# Tuning an antibody Fv against ribonuclease VapC

Target, ribonuclease VapC from unclassified Candidatus Omnitrophota: MTFLDTNVILRYFVWDDPVKGERARRLFARIHAGRERVMTSVLVVAEVVWVAESQYGYPKVKLIELLQRFLNTPNLEIDRKDLLLAAVNLFELQPIDFIDAYHAVLMQTLGIQQIYSYDTDFDHVAGLRRIEP

Starting Fv, with VH and VL each numbered sequentially: VH: EVQLQESGPSLVKPSQTLSLTCSVTGDSVIRYQSSWIRKFPGNKLEYMGYILPDGDTYYHPSLKSRISITRDTSKNQHYLQLSSVTTEDTATYYCANGILEYWGEGTLVTVSA VL: DIVLTQSPATLSVTPGDSVSLSCRASQSVSSRLHWYQQKSHESPRLLIKYASYLNSGIPSRFSGSGSGTDFTLSINSVETEDFGMYFCQQSNSEHYTFGGGTKLEIK

Modelled complex:
């Protein structure tokens, strides 16, 4: 079991360094073939999304594509991958950031209906009530 | 320091193809989103489109049938091709890299018979 | 297309005044709204990214706020170098759009 860090994921999906990209492609080929088992964290996924958007200019439709390809990689373990997949759906359907979508899904799973936030995006999520401090 | 410079014709005839080059120095063009923006008379800005590091392109819907954005990483350049131009394509054309953090100086292109 | 409506079209002020410029989106853009300044004979300059994050090298008298459909650029104590055009731009959809601009001019 090996931990998969943000920069390896970015080289593979963004391809901004062809040499490192090719090495990452070969790793992902081994993962797909079942020759490697890897894990990563929700924080790494969040960082990948933010960097792809903020540094590389990925639009929402491209971020969704990246997330779907990455999260559906076989032999990849992420704690609560089910929440990440549900967050991709909410991210696609509503005008909300991916991180906020993840938290909305987490709150629904935990039965939490209220959030302290200045972010009006949560006003668009059914079943959530935004309050300000 | 990243620097951008547009080059190409300043006068193009209707129905021709406008071809512009953006030359980038100070970093590799592959490390950034590479964009073309134009400013019409009257100070209206239009985001024409962009190319991502992985080569995927995104274009303004009104231009989609006429626009091509490409790059050459060995020359550290990216390019705009706009076909079938009309006088309504007269504008100052800017190239930009990153999330519009780095801009070229702009080049005025006039479409006239 | 996401339409961005900027108001006012022109804002006349005296140096030292504090001002607010409005950008309203036709549908929610979350926090994916950015602000640019363009002075005469210059290229646009990025001021604020993602509604409220000041770009590197931009004076702290500039600030941004808002989310969803209503956004504000604030300039605290306008300086003579601040006069020019201000544009908002959204990056929520894959085809980005600009607002029509606000001209900040000396009274």

All structures and outcomes here are computed predictions, and none has been tested by experiment.

## The rim of the interface

Problem: VH Q33 in CDR-H1 hydrogen-bonds to target G57's backbone, while VL N92 in CDR-L3 grazes target K60. With VH Q33N + VL N92Q, is the binder predicted to become less sticky?

Solution: No, stickier, and this mutant becomes the template. VH N33 rests on target G57 without the hydrogen bond, and VL Q92 also brushes target P95. These contacts do not explain the gain.

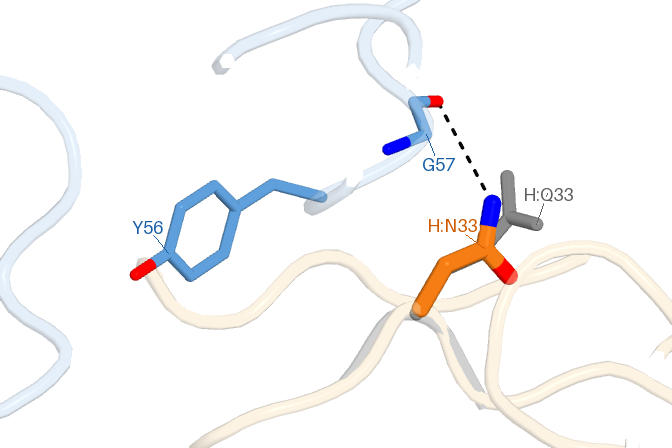
VH Q33N beside target Y56 and G57, with the old side chain gray, the new one orange and the target blue. The close-ups each come from a single predicted structure, whose polar contacts are dashed; a bond that most other predictions lack is treated as absent in the text.

Problem: VL S28 in CDR-L1 lies against target P95, and VL E94 in CDR-L3 against target P59 and V61. Does VL S28W + E94G send predicted binding up, down or neither?

Solution: Down. The tryptophan adds contacts with target I96 and D121, but the glycine barely reaches P59, and VL S30 loses its bond to D121. Either change could be responsible.

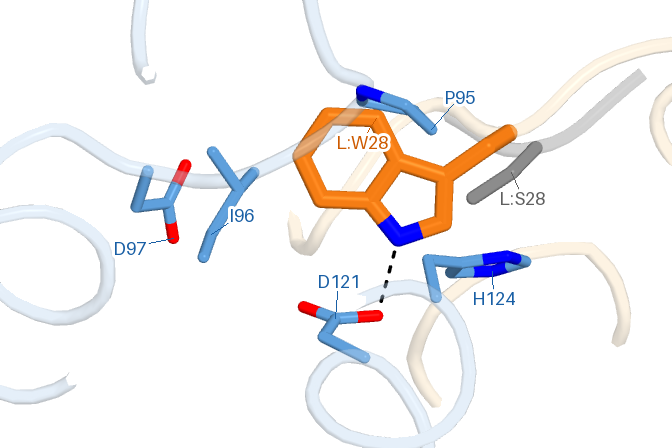
VL S28W with target P95, I96, D97, D121 and H124.

Problem: VH R31 in CDR-H1 skims target D16, Q55 and Y56, and VH Y58 in CDR-H2 sits on target P59. Would modelled binding suffer with VH R31G + Y58F?

Solution: No, it holds steady, and the template stays. The phenylalanine covers target P59, V61 and K62. VH Y32 gains target Q55 and Y56 while VH P53 loses V14 and Y56, so gains and losses may cancel.

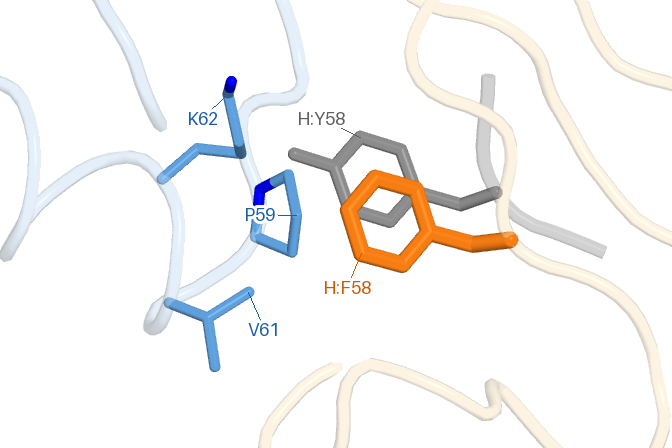
VH Y58F with target P59, V61 and K62.

Problem: VH Y50 in CDR-H2 rests on target P59. VL Y50 in CDR-L2 touches target W50 and hydrogen-bonds to E53. After VH Y50F + VL Y50F, does predicted binding go down?

Solution: No, it stays level, and neither change is kept. Both rings still pack against the target, suggesting that the hydroxyls contribute little.

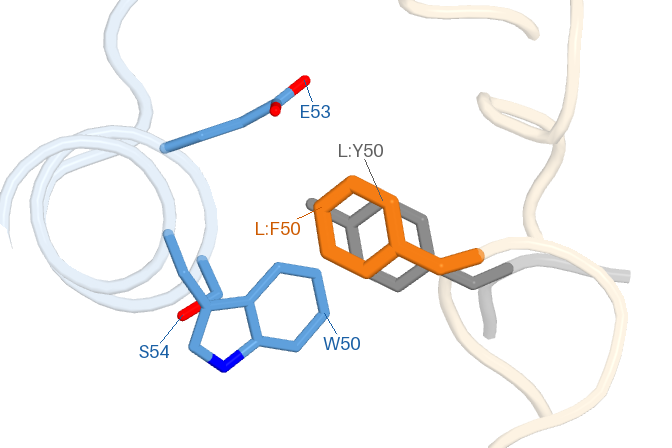
VL Y50F with target W50, E53 and S54.

## CDR-L1 and CDR-H2

Problem: VL S30 hydrogen-bonds to target D121. Is VL S30H predicted to retain less affinity than the template?

Solution: Yes, less, even though the histidine bonds to target D100, D119 and D121 and touches I96 and D97. The contacts do not explain the loss; a bulky ring may displace water from these acids at too high a cost.

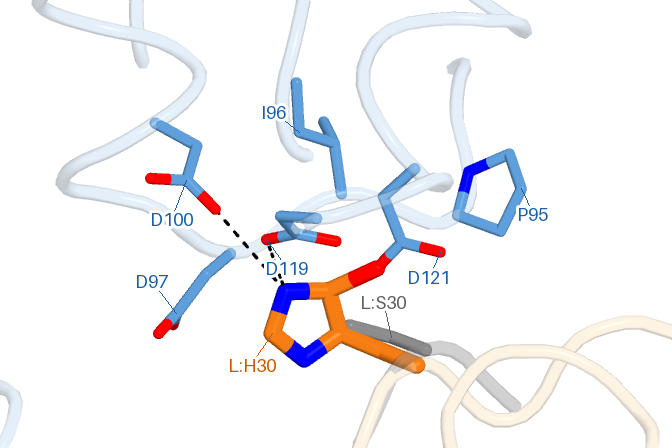
VL S30H among target I96, D97, D100, D119 and D121.

Problem: VH P53 leans on target V14 and Y56. VH D56 forms a salt bridge with target K62, close to the like-charged E65. Is VH P53G + D56P expected to be less sticky?

Solution: Yes, less sticky. The glycine makes no lasting contact, and the new proline only grazes target K62. Lost packing, the lost salt bridge or an altered loop shape could each contribute.

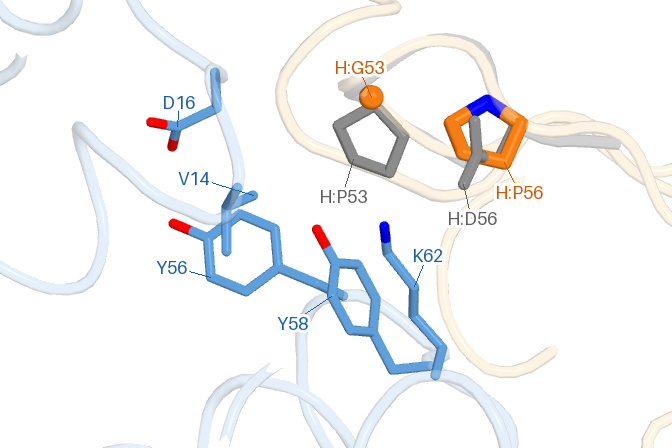
VH P53G + D56P with target V14, Y56, Y58 and K62.

Problem: VL R32 forms a salt bridge with target E53, and VL E94 touches target P59 and V61. Up, down or flat: where does VL R32H + E94K take predicted binding?

Solution: Sharply down. The histidine hydrogen-bonds to target E53 and D97 but, being mostly neutral, offers no salt bridge. The lysine keeps the old packing yet brings positive charge toward target K60 and K62. Either electrostatic shift might hurt.

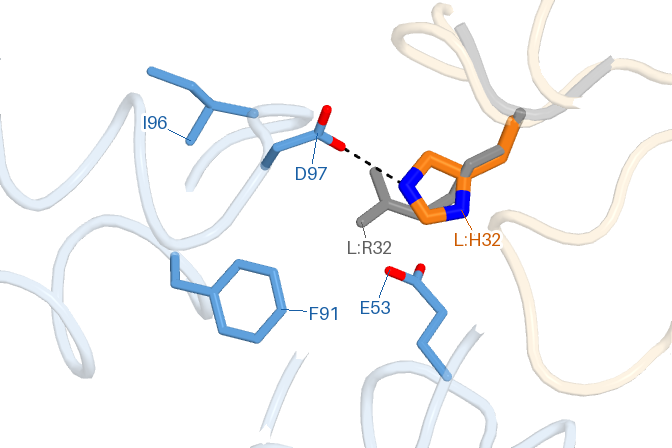
VL R32H with target E53, F91, I96 and D97.

Problem: The ring of VH Y58 lies on target P59. Would predicted binding suffer with VH Y58K?

Solution: Yes, badly. The lysine finds no stable contact. Aromatic faces stack well on proline, and a flexible, charged chain is probably a poor substitute.

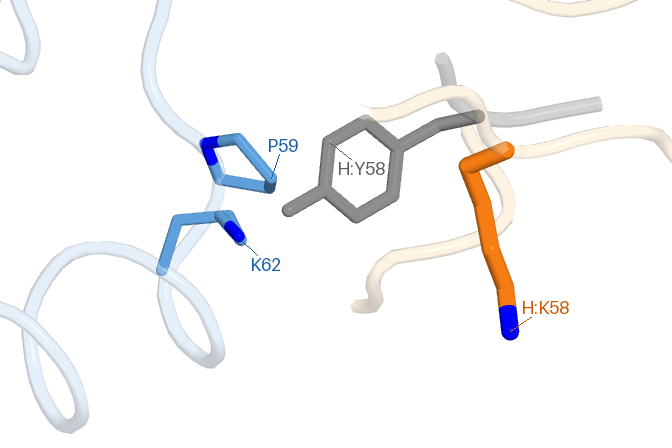
VH Y58K near target P59 and K62.

Problem: After VH Y58N, which puts a small neutral amide in place of that ring on target P59, does computed binding go down?

Solution: Yes, steeply. Asparagine also loses touch with the target. Since phenylalanine kept the contact, the missing ring is a likelier shared cause than lysine's charge.

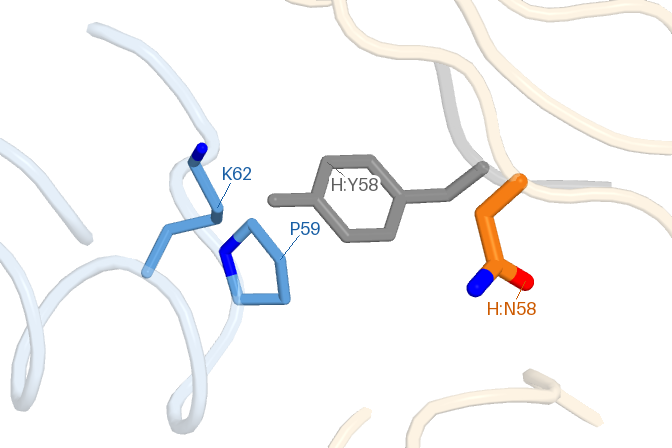
VH Y58N near target P59 and K62.

## CDR-H1 and nearby loops

Problem: VH R31 only brushes target D16, Q55 and Y56. Is VH R31G alone predicted to retain less affinity than the template?

Solution: No, it holds more and becomes the template. Glycine itself touches little, but neighbouring VH Y32 now packs against target Q55 and Y56 and hydrogen-bonds to Q55. Glycine's flexibility probably lets the loop settle. The earlier level result suggests that VH Y58F offset this benefit.

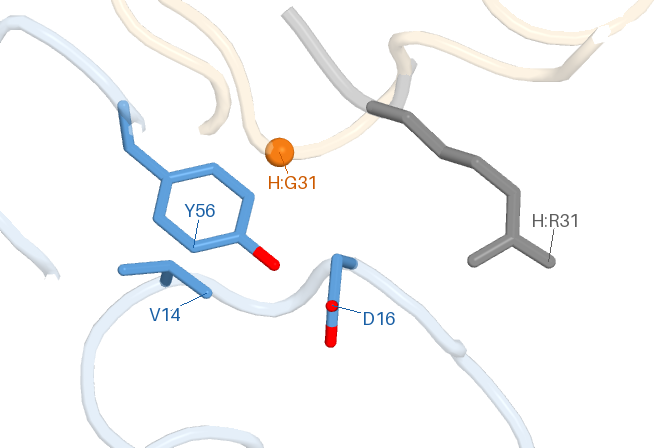
VH R31G with target V14, D16 and Y56.

Problem: VH G31 skims target V14, D16, Y56 and Y58, while VH Y58 covers target P59 and V61. Does VH G31S + Y58P make the modelled binder less sticky?

Solution: Yes, much less. The proline makes no lasting contact, and VH Y32 leaves target Q55 and Y56. Both losses plausibly matter.

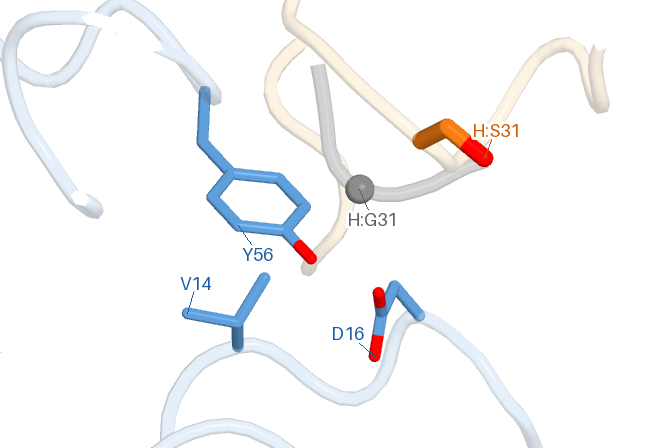
VH G31S with target V14, D16 and Y56.

Problem: VH Y50 rests on target P59, and VL S31 in CDR-L1 has no regular contact. Is predicted binding up, down or flat with VH Y50V + VL S31Y?

Solution: Far down. The new tyrosine hydrogen-bonds to target D97, but the valine falls short of P59, and VH Y32 loses its contacts. Removing another ring from that proline is a likely cause, though the paired changes leave this uncertain.

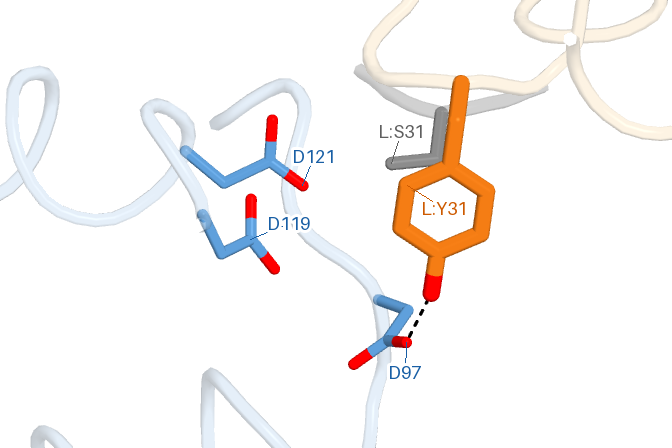
VL S31Y with target D97, D119 and D121.

Problem: VH G31 lies lightly against target V14, D16, Y56 and Y58. Would predicted binding suffer if VH G31A added a methyl group?

Solution: Yes, it would. VH P53 regains target V14 and Y56, but VH Y32 loses Q55 and Y56. Arginine, serine and alanine all lack that tyrosine contact, suggesting that it needs a loop shape only glycine readily allows.

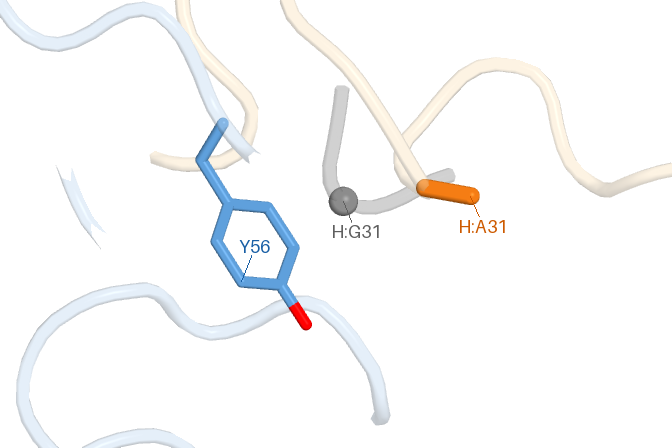
VH G31A near target Y56, with the old binder laid onto the new pose.

## Around target E53 and D97

Problem: VH I99 in CDR-H3 touches target S54. VL Y50 lies against target W50, E53 and S54, hydrogen-bonding to E53. After VH I99L + VL Y50R, does predicted binding go down?

Solution: No, it goes up, giving a new template. The arginine keeps target W50, bonds to S54 and forms salt bridges with E53 and D97. VL S30, S31 and R32 also engage D97, and VH L99 gains a backbone hydrogen bond with target Q55. Positive charge probably suits this acidic patch, though either change may contribute.

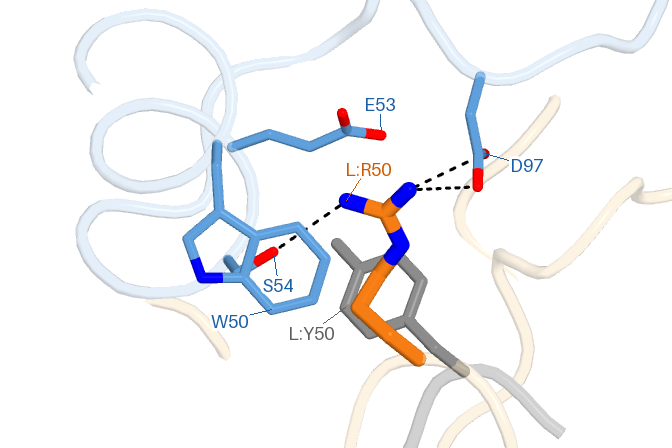
VL Y50R with target W50, E53, S54 and D97.

Problem: VH Y32 holds target Q55 and Y56, and VL R50 bridges target E53 and D97. Is VH Y32W + VL R50Y expected to retain less affinity?

Solution: Yes, less. The tryptophan has no stable contact, and the restored tyrosine merely rests on target E53. VH L99 also loses its backbone bond. Weakening either patch could account for the drop.

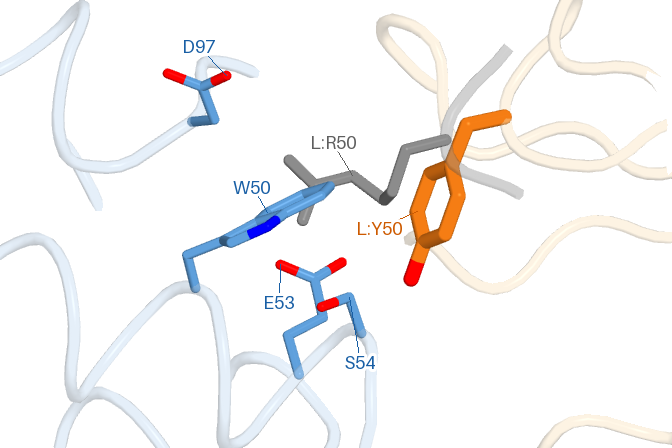
VL R50Y with target W50, E53, S54 and D97.

Problem: VL S28 touches target P95, while VL R50 contacts target W50, E53, S54 and D97. With VL S28A + R50K, is the binder predicted to be less sticky?

Solution: No, about equally sticky, so the template stands. Alanine still touches target P95, and lysine keeps W50 and the E53 salt bridge. A positive charge beside E53 may be enough without the bridge to D97.

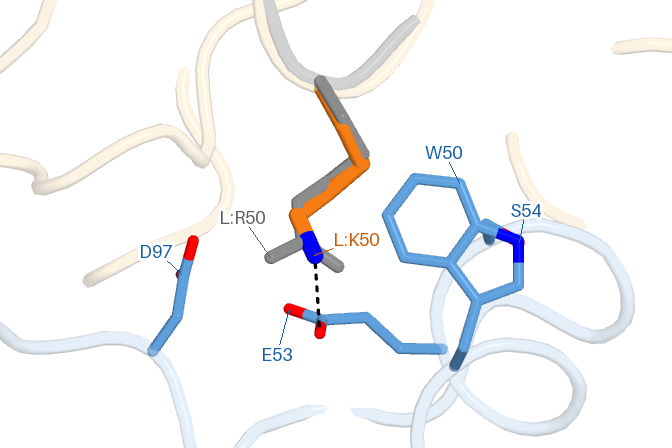
VL R50K with target W50, E53, S54 and D97.

Problem: VL S30 fits against target P95 and I96 and hydrogen-bonds to D97 and D121. Does VL S30K move predicted binding up, down or not at all?

Solution: Far down, despite salt bridges to both acids. VL S28 loses target P95, and VL R32 loses its bond to I96's backbone. As with histidine, a larger side chain may fit poorly where serine sits comfortably.

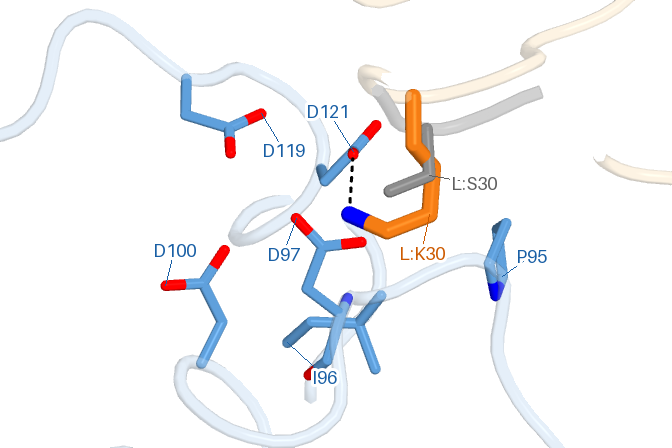
VL S30K among target P95, I96, D97, D100, D119 and D121.

## What the target asks of a binder

The best design carries VH R31G + Q33N + I99L and VL Y50R + N92Q, and is predicted to bind far better than the starting Fv.

Its sequence: VH: EVQLQESGPSLVKPSQTLSLTCSVTGDSVIGYNSSWIRKFPGNKLEYMGYILPDGDTYYHPSLKSRISITRDTSKNQHYLQLSSVTTEDTATYYCANGLLEYWGEGTLVTVSA VL: DIVLTQSPATLSVTPGDSVSLSCRASQSVSSRLHWYQQKSHESPRLLIKRASYLNSGIPSRFSGSGSGTDFTLSINSVETEDFGMYFCQQSQSEHYTFGGGTKLEIK

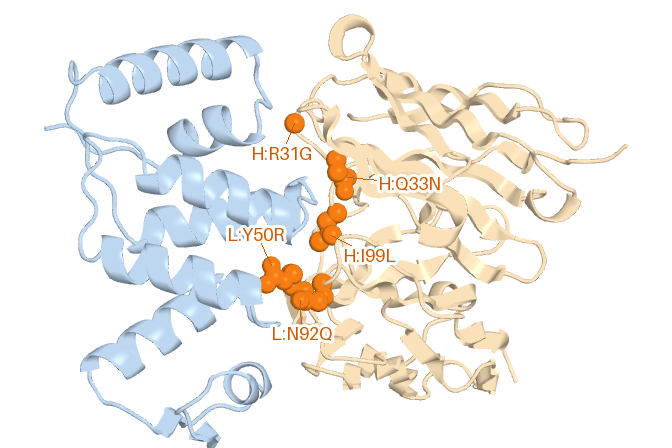
The final complex, with the target pale blue, the binder pale orange and side chains that differ from the start as orange spheres.

The predictions favor aromatic rings at VH 50 and 58 over target P59, with tyrosine the safer choice at VH 58. They favor glycine at VH 31, apparently so that VH Y32 can reach target Q55 and Y56. VH N33 and L99 contact the same stretch of target, though neither change is tested alone.

On the charged surfaces, they favor arginine at VL 32 and arginine or lysine at VL 50, facing target E53 and D97, while VH D54 and D56 pair with target K62. VL 30 does best as a small serine.

They argue against removing the rings from target P59, adding a side chain at VH 31, or enlarging VL 30, even when that creates extra hydrogen bonds or salt bridges.